User: The target is a glycosyltransferase from Limosilactobacillus, possibly just one domain of it.

Target sequence: MKNKSYPPFSVLMSVYKNEKAQYLDASLKSIENQSIIPNEIVLVEDGPLTKDLYRVIDTHKNRFSENFKIVALNKNQGLGNALRIGTKYVSTNWIARMDTDDIAAPNRFELQLREIKKSTIGSYRRPSR

Starting nanobody, numbered sequentially along the chain: QVQLVESGGGLVQAGGSLRLSCAASESIFSIVLMGWFRQAPGPEREFVATIRSSDGSTYYRNSVKGRFTISRDNAKNTVYLQMNNMKPEDTAVYYCAANNNGYLSNAGDYAYWGQGTQVTVSS

Co-folded model of the target and the binder:
């Protein structure tokens, strides 16, 4: 495979009890099948979830292992607060936000990373810090 | 003030079994996870196992999967750690901990801690 060097990045998601388990499963599968694989997935459980949602999460946690980080909240705090909390556990400089009912096109992250590289190169010229 | 109290530690020969218990002194309304960490000589408490309050889902450190089993008695606010086929590497002070928000295997996110119980595995 011919290499293109892209920065490490994290996928950040938040799920709450009203999400359908099949949507979450399809969304996570679409992330795992990307042309550029994320270094980690950070999934916030925004309050207690349904058993079916937990089953999906556990399945993908087992597949992605230590690169799948589960952040469990004791009550629903809303999407904005849940994502803000999840950001604390991101270990890369770049975050791809993804809704739990989104299906990402196979090259979505590749295209997004290309835009970041173009913006970084074209936007600023900085000496070493 | 909520207290977590461990019991069941002690000395065991390699290949043996121990069962740890952790009782909360009172109900903790906001607990999401209860579990176990351990500390051998060294600075860090190592994640061992945790159980989710809402549905009883369990998560384990890879090195203890298949040997250790965490369980919970919700009526007694008690968690148990059944430790089978123990190895000298399992020697540590074992701490019960409770997490009300945060990452399941990060000790810094656990708000409530027990005093610890020594587990020693001899060859």
């Amino acid at each position: 495979m011919k290499n293109k060097s892209y920065p490490p990045f994290s996928v950040l998601m938040s799920v709450y009890k009203n999400e359908k388990a099949q949507y979450l499963d399809a969304s996570l599968k679409s992330i795992e099948n990307q042309s550029i694989i994320p270094n980690e997935i950070v999934l916030v459980e925004d309050g207690p979830l349904t058993k079916d949602l937990y089953r999906v999460i556990d399945t993908h946690k087992n597949r992605f292992s230590e690169n799948f980080k589960i952040v469990a909240l004791n009550k629903n705090q809303g999407l904005g607060n849940a994502l803000r909390i999840g950001t604390k556990y991101v270990s890369t400089n770049w975050i791809a936000r993804m809704d739990t009912d989104d299906i990402a096109a196979p090259n979505r992250f590749e295209l997004q990373l290309r835009e970041i590289k173009k913006s970084t190169i074209g936007s600023y010229r900085r000496p070493s810090r | 003030q909520v207290q977590l109290v461990e019991s069941g530690g002690g000395l065991v020969q390699a290949g043996g079994s121990l069962r740890l218990s952790c009782a909360a002194s009172e109900s903790i309304f906001s607990i999401v996870l209860m579990g176990w960490f351990r500390q051998a000589p060294g600075p860090e408490r190592e994640f061992v196992a945790t159980i989710r309050s809402s549905d009883g889902s369990t998560y384990y450190r890879n090195s203890v999967k298949g040997r250790f089993t965490i369980s919970r008695d919700n009526a007694k606010n008690t968690v148990y750690l059944q430790m089978n086929n123990m190895k000298p590497e399992d020697t540590a002070v074992y701490y019960c901990a409770a997490n009300n928000n945060g990452y399941l295997s990060n000790a810094g996110d656990y708000a409530y801690w027990g005093q610890g119980t020594q587990v020693t595995v001899s060859s």

All structures and binding outcomes here are computed predictions, with no measurements behind them.

Would the Y59V variant be preferred over the starting sequence for engaging the target?

Model: No, the starting sequence is predicted to bind better and remains the parent sequence. The swap trades a large aromatic in the binder's CDR2 for a short, branched side chain. Neither design has a reliable pose, so no particular contact explains the loss.

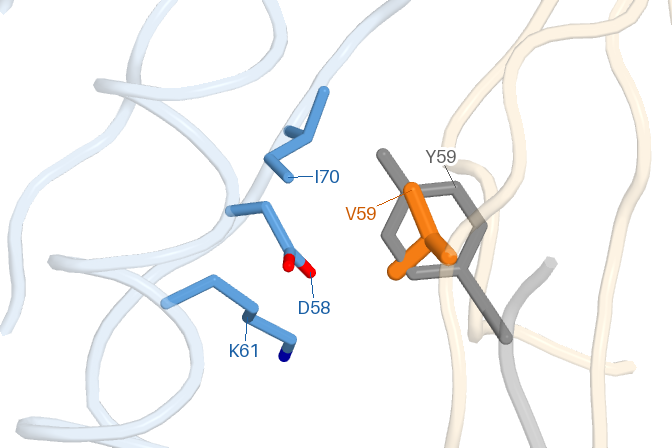
Y59V is shown with the old side chain in gray, the new one in orange, and target residues D58, K61 and I70 in blue. Here and below, any dashes link polar atoms that lie close in one sampled model; the discussion ignores those that don't recur across predictions.

User: True or false: relative to the parent sequence, R52L would favor binding.

Model: False; it is predicted to disfavor binding. Leucine removes a positive charge from CDR2, but the binder's placement is too uncertain, before and after, to identify a partner for that charge.

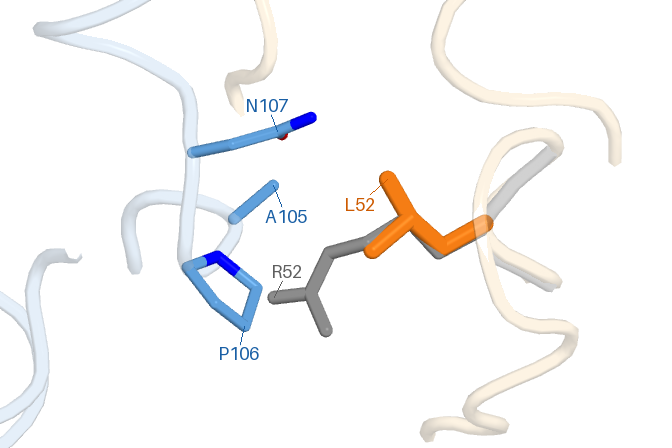
R52L is shown with target A105, P106 and N107, the old binder laid onto the new pose.

User: How would binding shift if the binder took on S30D/G102L?

Model: It would likely weaken, according to the prediction. CDR1 gains a negative charge and CDR3 trades a flexible glycine for bulk. Neither swap can be singled out, and there is no dependable pose to consult.

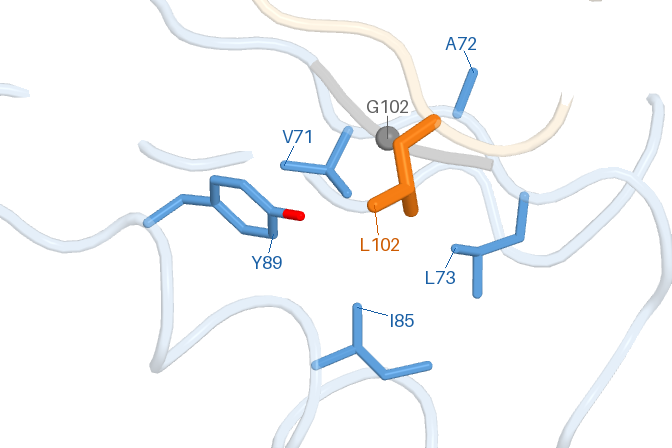
G102L is shown with target V71, A72, L73, I85 and Y89.

User: Does S30D/Y59R sacrifice binding strength?

Model: Yes, predicted strength drops. The CDR1 aspartate now comes with a positive charge in place of the CDR2 aromatic, and the contacts remain unresolved. Both rounds containing S30D lose, but neither tests it alone.

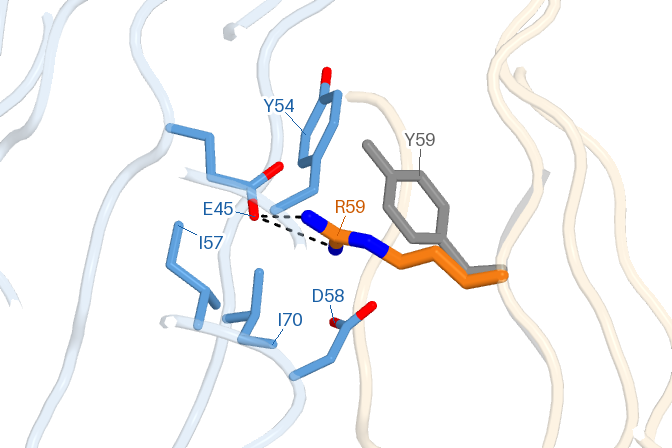
Y59R is shown with target E45, Y54, I57, D58 and I70, the old binder laid onto the new pose.

User: Would N101Y be preferred over the parent sequence?

Model: No, the parent sequence is expected to bind better. A small amide in CDR3 becomes an aromatic ring, which offers more surface for packing, yet the binder still finds no convincing position on the target.

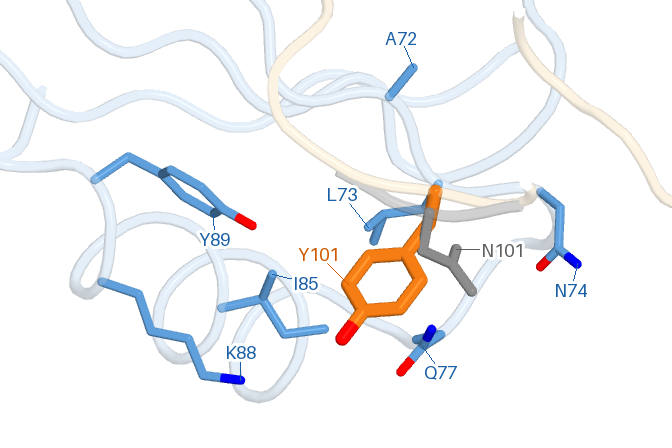
N101Y is shown with target residues including A72, L73, N74 and Q77.

User: True or false: R52Y/N100L would favor binding.

Model: False; modelled binding weakens. A charged CDR2 residue and a polar CDR3 residue both become more hydrophobic. Without a trustworthy pose, the cause stays open.

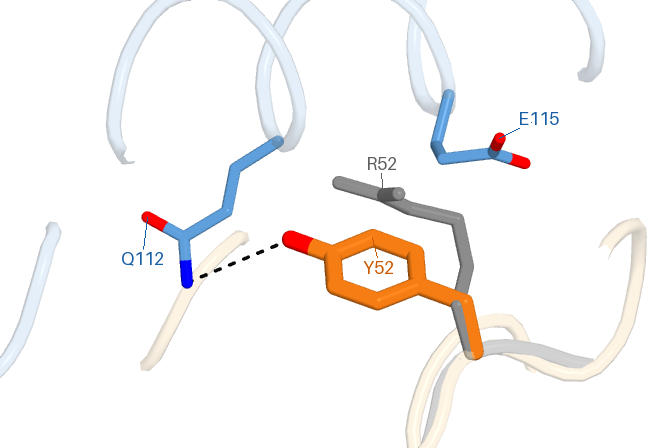
R52Y is shown with target Q112 and E115, the old binder laid onto the new pose.

User: How would binding shift with Y59T/Y103R?

Model: It is predicted to weaken, so the starting design is still the parent sequence. CDR2 and CDR3 each give up a tyrosine, for a small polar residue and a charged one respectively. Again, no contacts can be assigned.

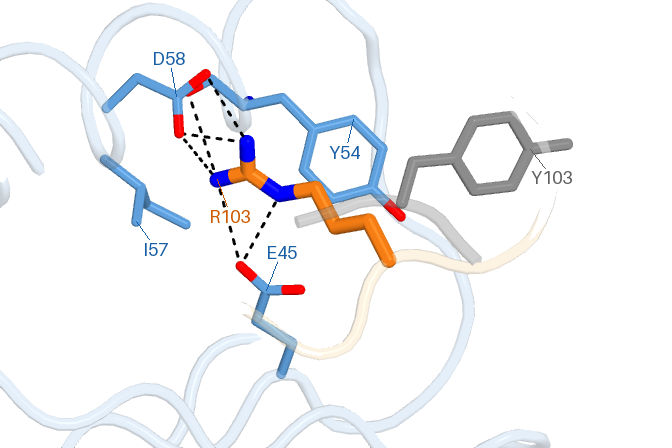
Y103R is shown with target E45, Y54, I57 and D58, the old binder laid onto the new pose.

User: Does D55S sacrifice binding strength?

Model: No, predicted strength improves greatly, and D55S enters the parent sequence. The binder now adopts a well-defined pose, with S55 in CDR2 resting against Y54 on a target helix.

That helix also carries D58, and target E45 lies in the same site. A plausible reading is that aspartate is unwelcome beside this acidic patch, whereas a small, neutral serine fits. This is an inference, since the aspartate's own contacts are unknown.

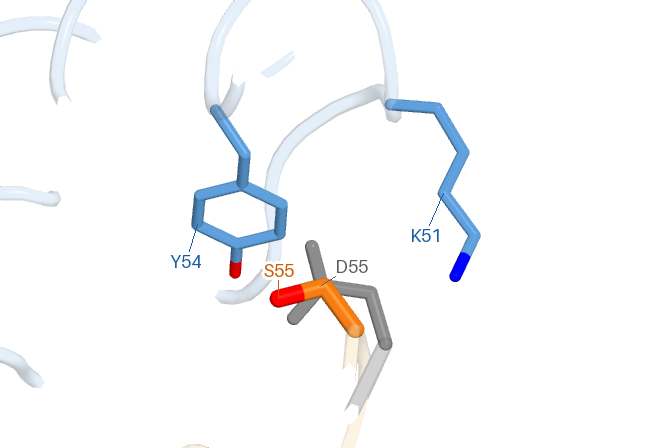
D55S is shown with target K51 and Y54.

User: Would L33F/Y103L be preferred over this parent sequence?

Model: Yes, it is predicted to bind far better, and both swaps carry forward. In CDR1, L33 only grazes target A72, while the larger F33 packs against it. In CDR3, L103 keeps the tyrosine's contacts with target K69 and Y89 and adds V71. Both changes suggest a closer hydrophobic fit along the target strand from K69 to L73, though the credit cannot be divided.

Elsewhere, binder framework residue N62 gains a hydrogen bond to target S65. The binder loses the S30 backbone hydrogen bond to target N74, along with the packing of S55 on target Y54 and N101 on target L73.

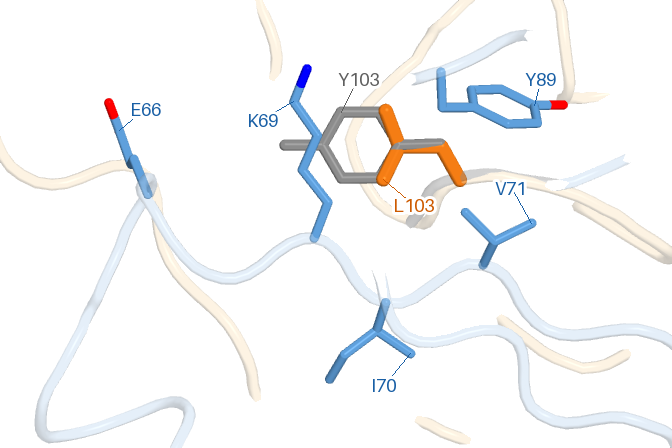
Y103L is shown with target E66, K69, I70, V71 and Y89.

User: True or false: Y59W/L103R would favor binding.

Model: False; predicted binding is far worse, and the parent sequence stands. Binder Y59 hydrogen-bonds to target D58 and packs against D58, K61 and I70. Tryptophan loses that bond and the I70 contact, bonding instead to the target's N62. Binder R103 still touches target Y89, but gives up V71 and puts a positive charge close to K69.

The binder's L104 also loses its backbone pairing and packing with target I70, and its own N62 releases target S65. New contacts from binder V32, R52 and S54 to target A72, D58 and Y54, respectively, do not compensate. Charge repulsion and disrupted strand pairing are plausible causes, but either swap could contribute.

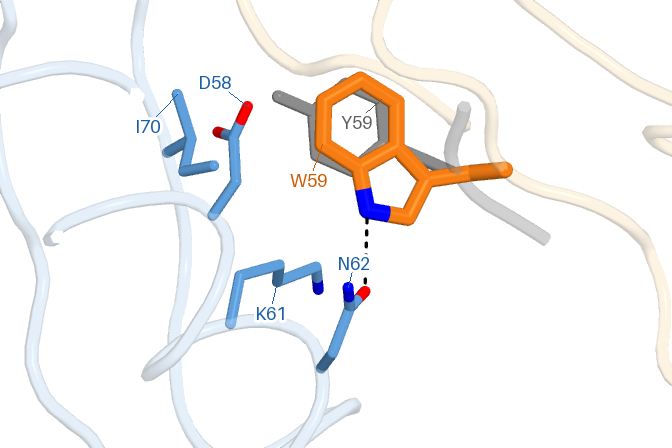
Y59W is shown with target D58, K61, N62 and I70.

User: How would binding shift with S30G/N100S?

Model: It is predicted to stay about the same, so the parent sequence is kept. In CDR1, S30 only brushes target N74, whereas G30 makes a backbone hydrogen bond to it. In CDR3, position 100 bonds to N74 through its backbone with either residue, which may explain the tolerance. Binder V32 gains packing against target A72, with no net benefit.

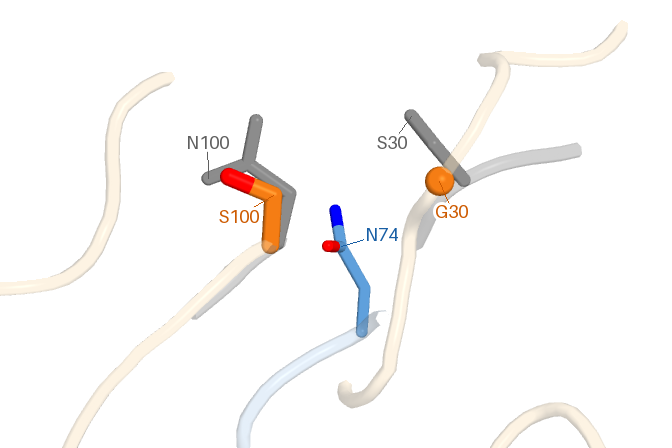
S30G and N100S are shown with target N74.

User: Does L103M sacrifice binding strength?

Model: No, predicted strength is preserved, though the parent sequence keeps leucine. Methionine lies against the same target residues, K69, V71 and Y89, and binder N101 regains contact with target L73. This spot appears to accept either medium-sized hydrophobic side chain.

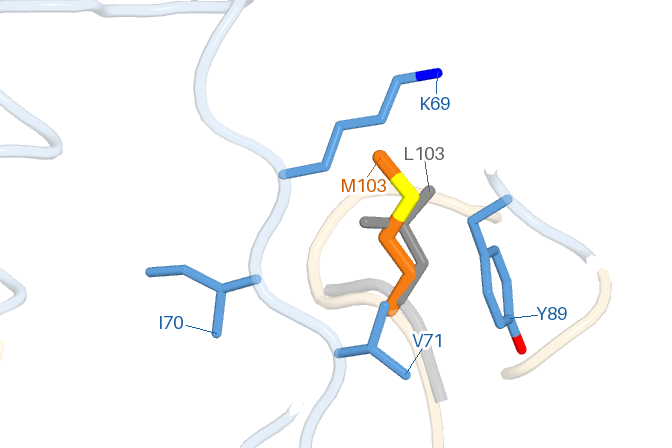
L103M is shown with target K69, I70, V71 and Y89.

User: Would N99L/L104I be preferred over the parent sequence?

Model: Yes, it is predicted to bind better, and both CDR3 swaps carry forward. Their direct contacts do not explain why. Position 99 has no lasting target contact with either residue, and I104 keeps leucine's packing and backbone hydrogen bond with target I70.

Around them, binder S30 recovers its backbone bond to target N74 as N100 loses its own, and binder S55 and N101 again meet target Y54 and L73. The swaps may adjust the shape of CDR3 and how the binder sits, but neither is tested alone.

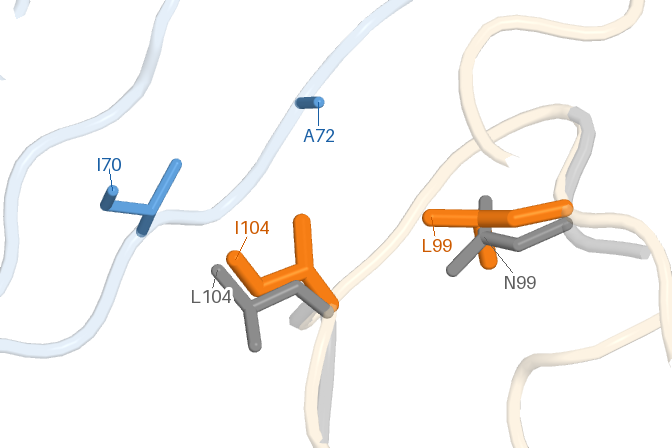
N99L and L104I are shown with target I70 and A72.

User: True or false: relative to this parent sequence, R52Y would favor binding.

Model: False; it is predicted to disfavor binding strongly and is dropped. In CDR2, R52 forms a salt bridge with target E45 and lies against target Y54. Tyrosine keeps the packing but loses the salt bridge. As this is the only swap, the charge pair looks important, which is also consistent with the earlier loss from R52L.

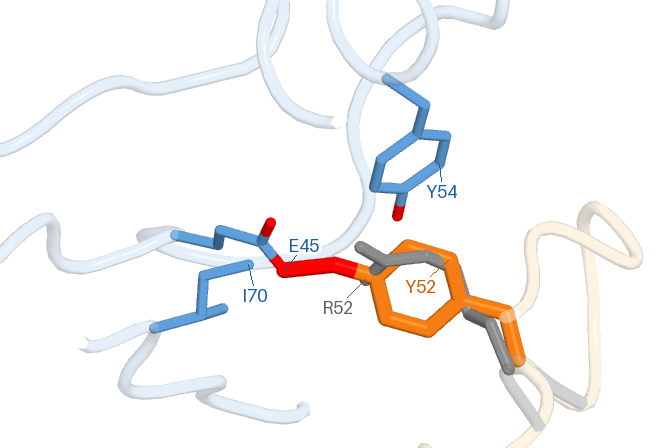
R52Y is shown with target E45, Y54 and I70.

User: How would binding shift if the binder took on F33Y/G102M?

Model: It is expected to weaken sharply, so neither swap is kept. The contacts give no clear reason. Binder Y33 still packs against target A72, while M102 keeps the backbone bond to A72 and adds contact with target I85. Binder R52 gains a salt bridge to target D58, and the backbone bond to target N74 passes from binder S30 to N100.

Burying a hydroxyl at 33 could be costly, or a side chain at 102 could strain CDR3, but this round cannot distinguish the two.

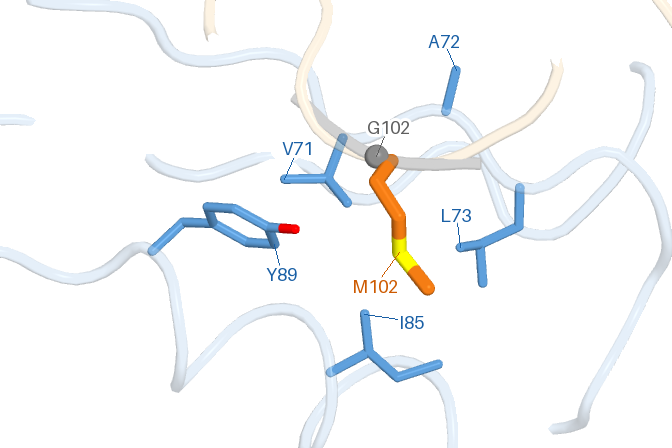
G102M is shown with target V71, A72, L73, I85 and Y89.

User: Does S55G sacrifice binding strength?

Model: Yes, a great deal of predicted strength is lost, and serine stays. Glycine gives up this CDR2 position's contact with target Y54, the pose shifts, and binder S30 loses its backbone bond to target N74. Removing the original negative charge therefore seems only part of serine's advantage. It probably also helps by touching Y54 or by keeping the loop less flexible.

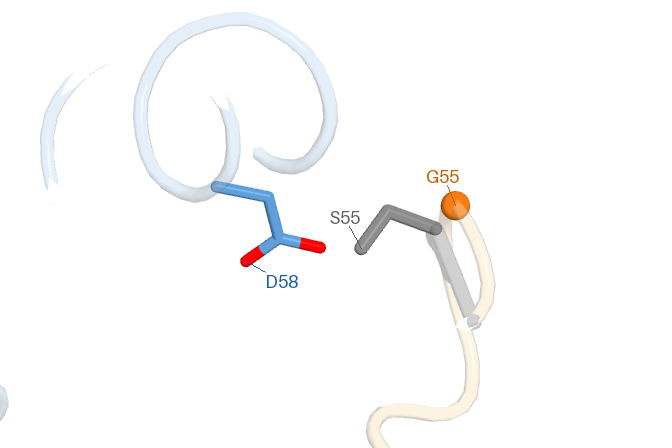
S55G is shown with target D58, the old binder laid onto the new pose.

User: Would R52A/G102N be preferred over the parent sequence?

Model: No, the parent sequence is predicted to bind far better. There, binder R52 engages target E45 and Y54, and binder G102 pairs backbone to backbone with target A72. The variant has no reliable pose at all. Losing the arginine is a likely contributor, given R52Y, but asparagine at 102 may also hurt.

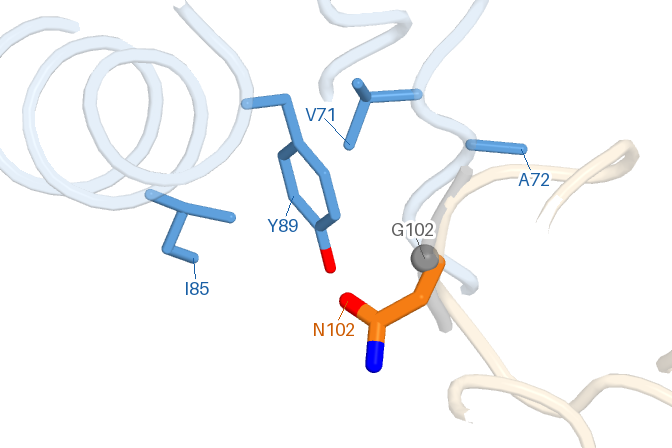
G102N is shown with target V71, A72, I85 and Y89, the variant laid onto the earlier design's pose.

User: Which design comes out best overall?

Model: The one carrying L33F/D55S/N99L/Y103L/L104I, which has a confidently modelled interface and is predicted to bind far better than the start.

Final sequence: QVQLVESGGGLVQAGGSLRLSCAASESIFSIVFMGWFRQAPGPEREFVATIRSSSGSTYYRNSVKGRFTISRDNAKNTVYLQMNNMKPEDTAVYYCAALNNGLISNAGDYAYWGQGTQVTVSS

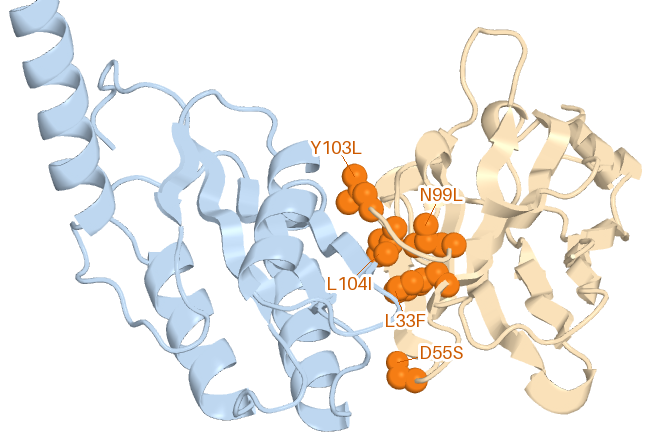
The whole final complex is shown with the target in pale blue, the binder in pale orange, and side chains that differ from the start as orange spheres.

User: What does this target want from a binder?

Model: The predictions favor a CDR3 that pairs with the target strand, through backbone hydrogen bonds from binder G102 to target A72 and from binder I104 to target I70. Hydrophobic packing surrounds this pairing, with phenylalanine at binder 33 against target A72, and leucine or methionine at 103 against target K69 and Y89. The gains from L33F/Y103L and N99L/L104I are established only as pairs.

In CDR2, they favor arginine at 52 to pair with target E45, serine at 55 against target Y54, and tyrosine at 59 to bond with target D58 while covering K61 and I70. Polar contacts complete the modelled interface: binder S57 with target D58, binder N62 with target S65 and E66, binder S30 and N101 with target N74, and binder D109 with target Y89.

The predictions argue against removing the charge at binder 52, placing aspartate or glycine at 55, shrinking 59 to valine, or putting tyrosine at 101. With less certainty, because these swaps come only in pairs, they also disfavor arginine at 103, tyrosine at 33, tryptophan at 59, and replacing the glycine at 102.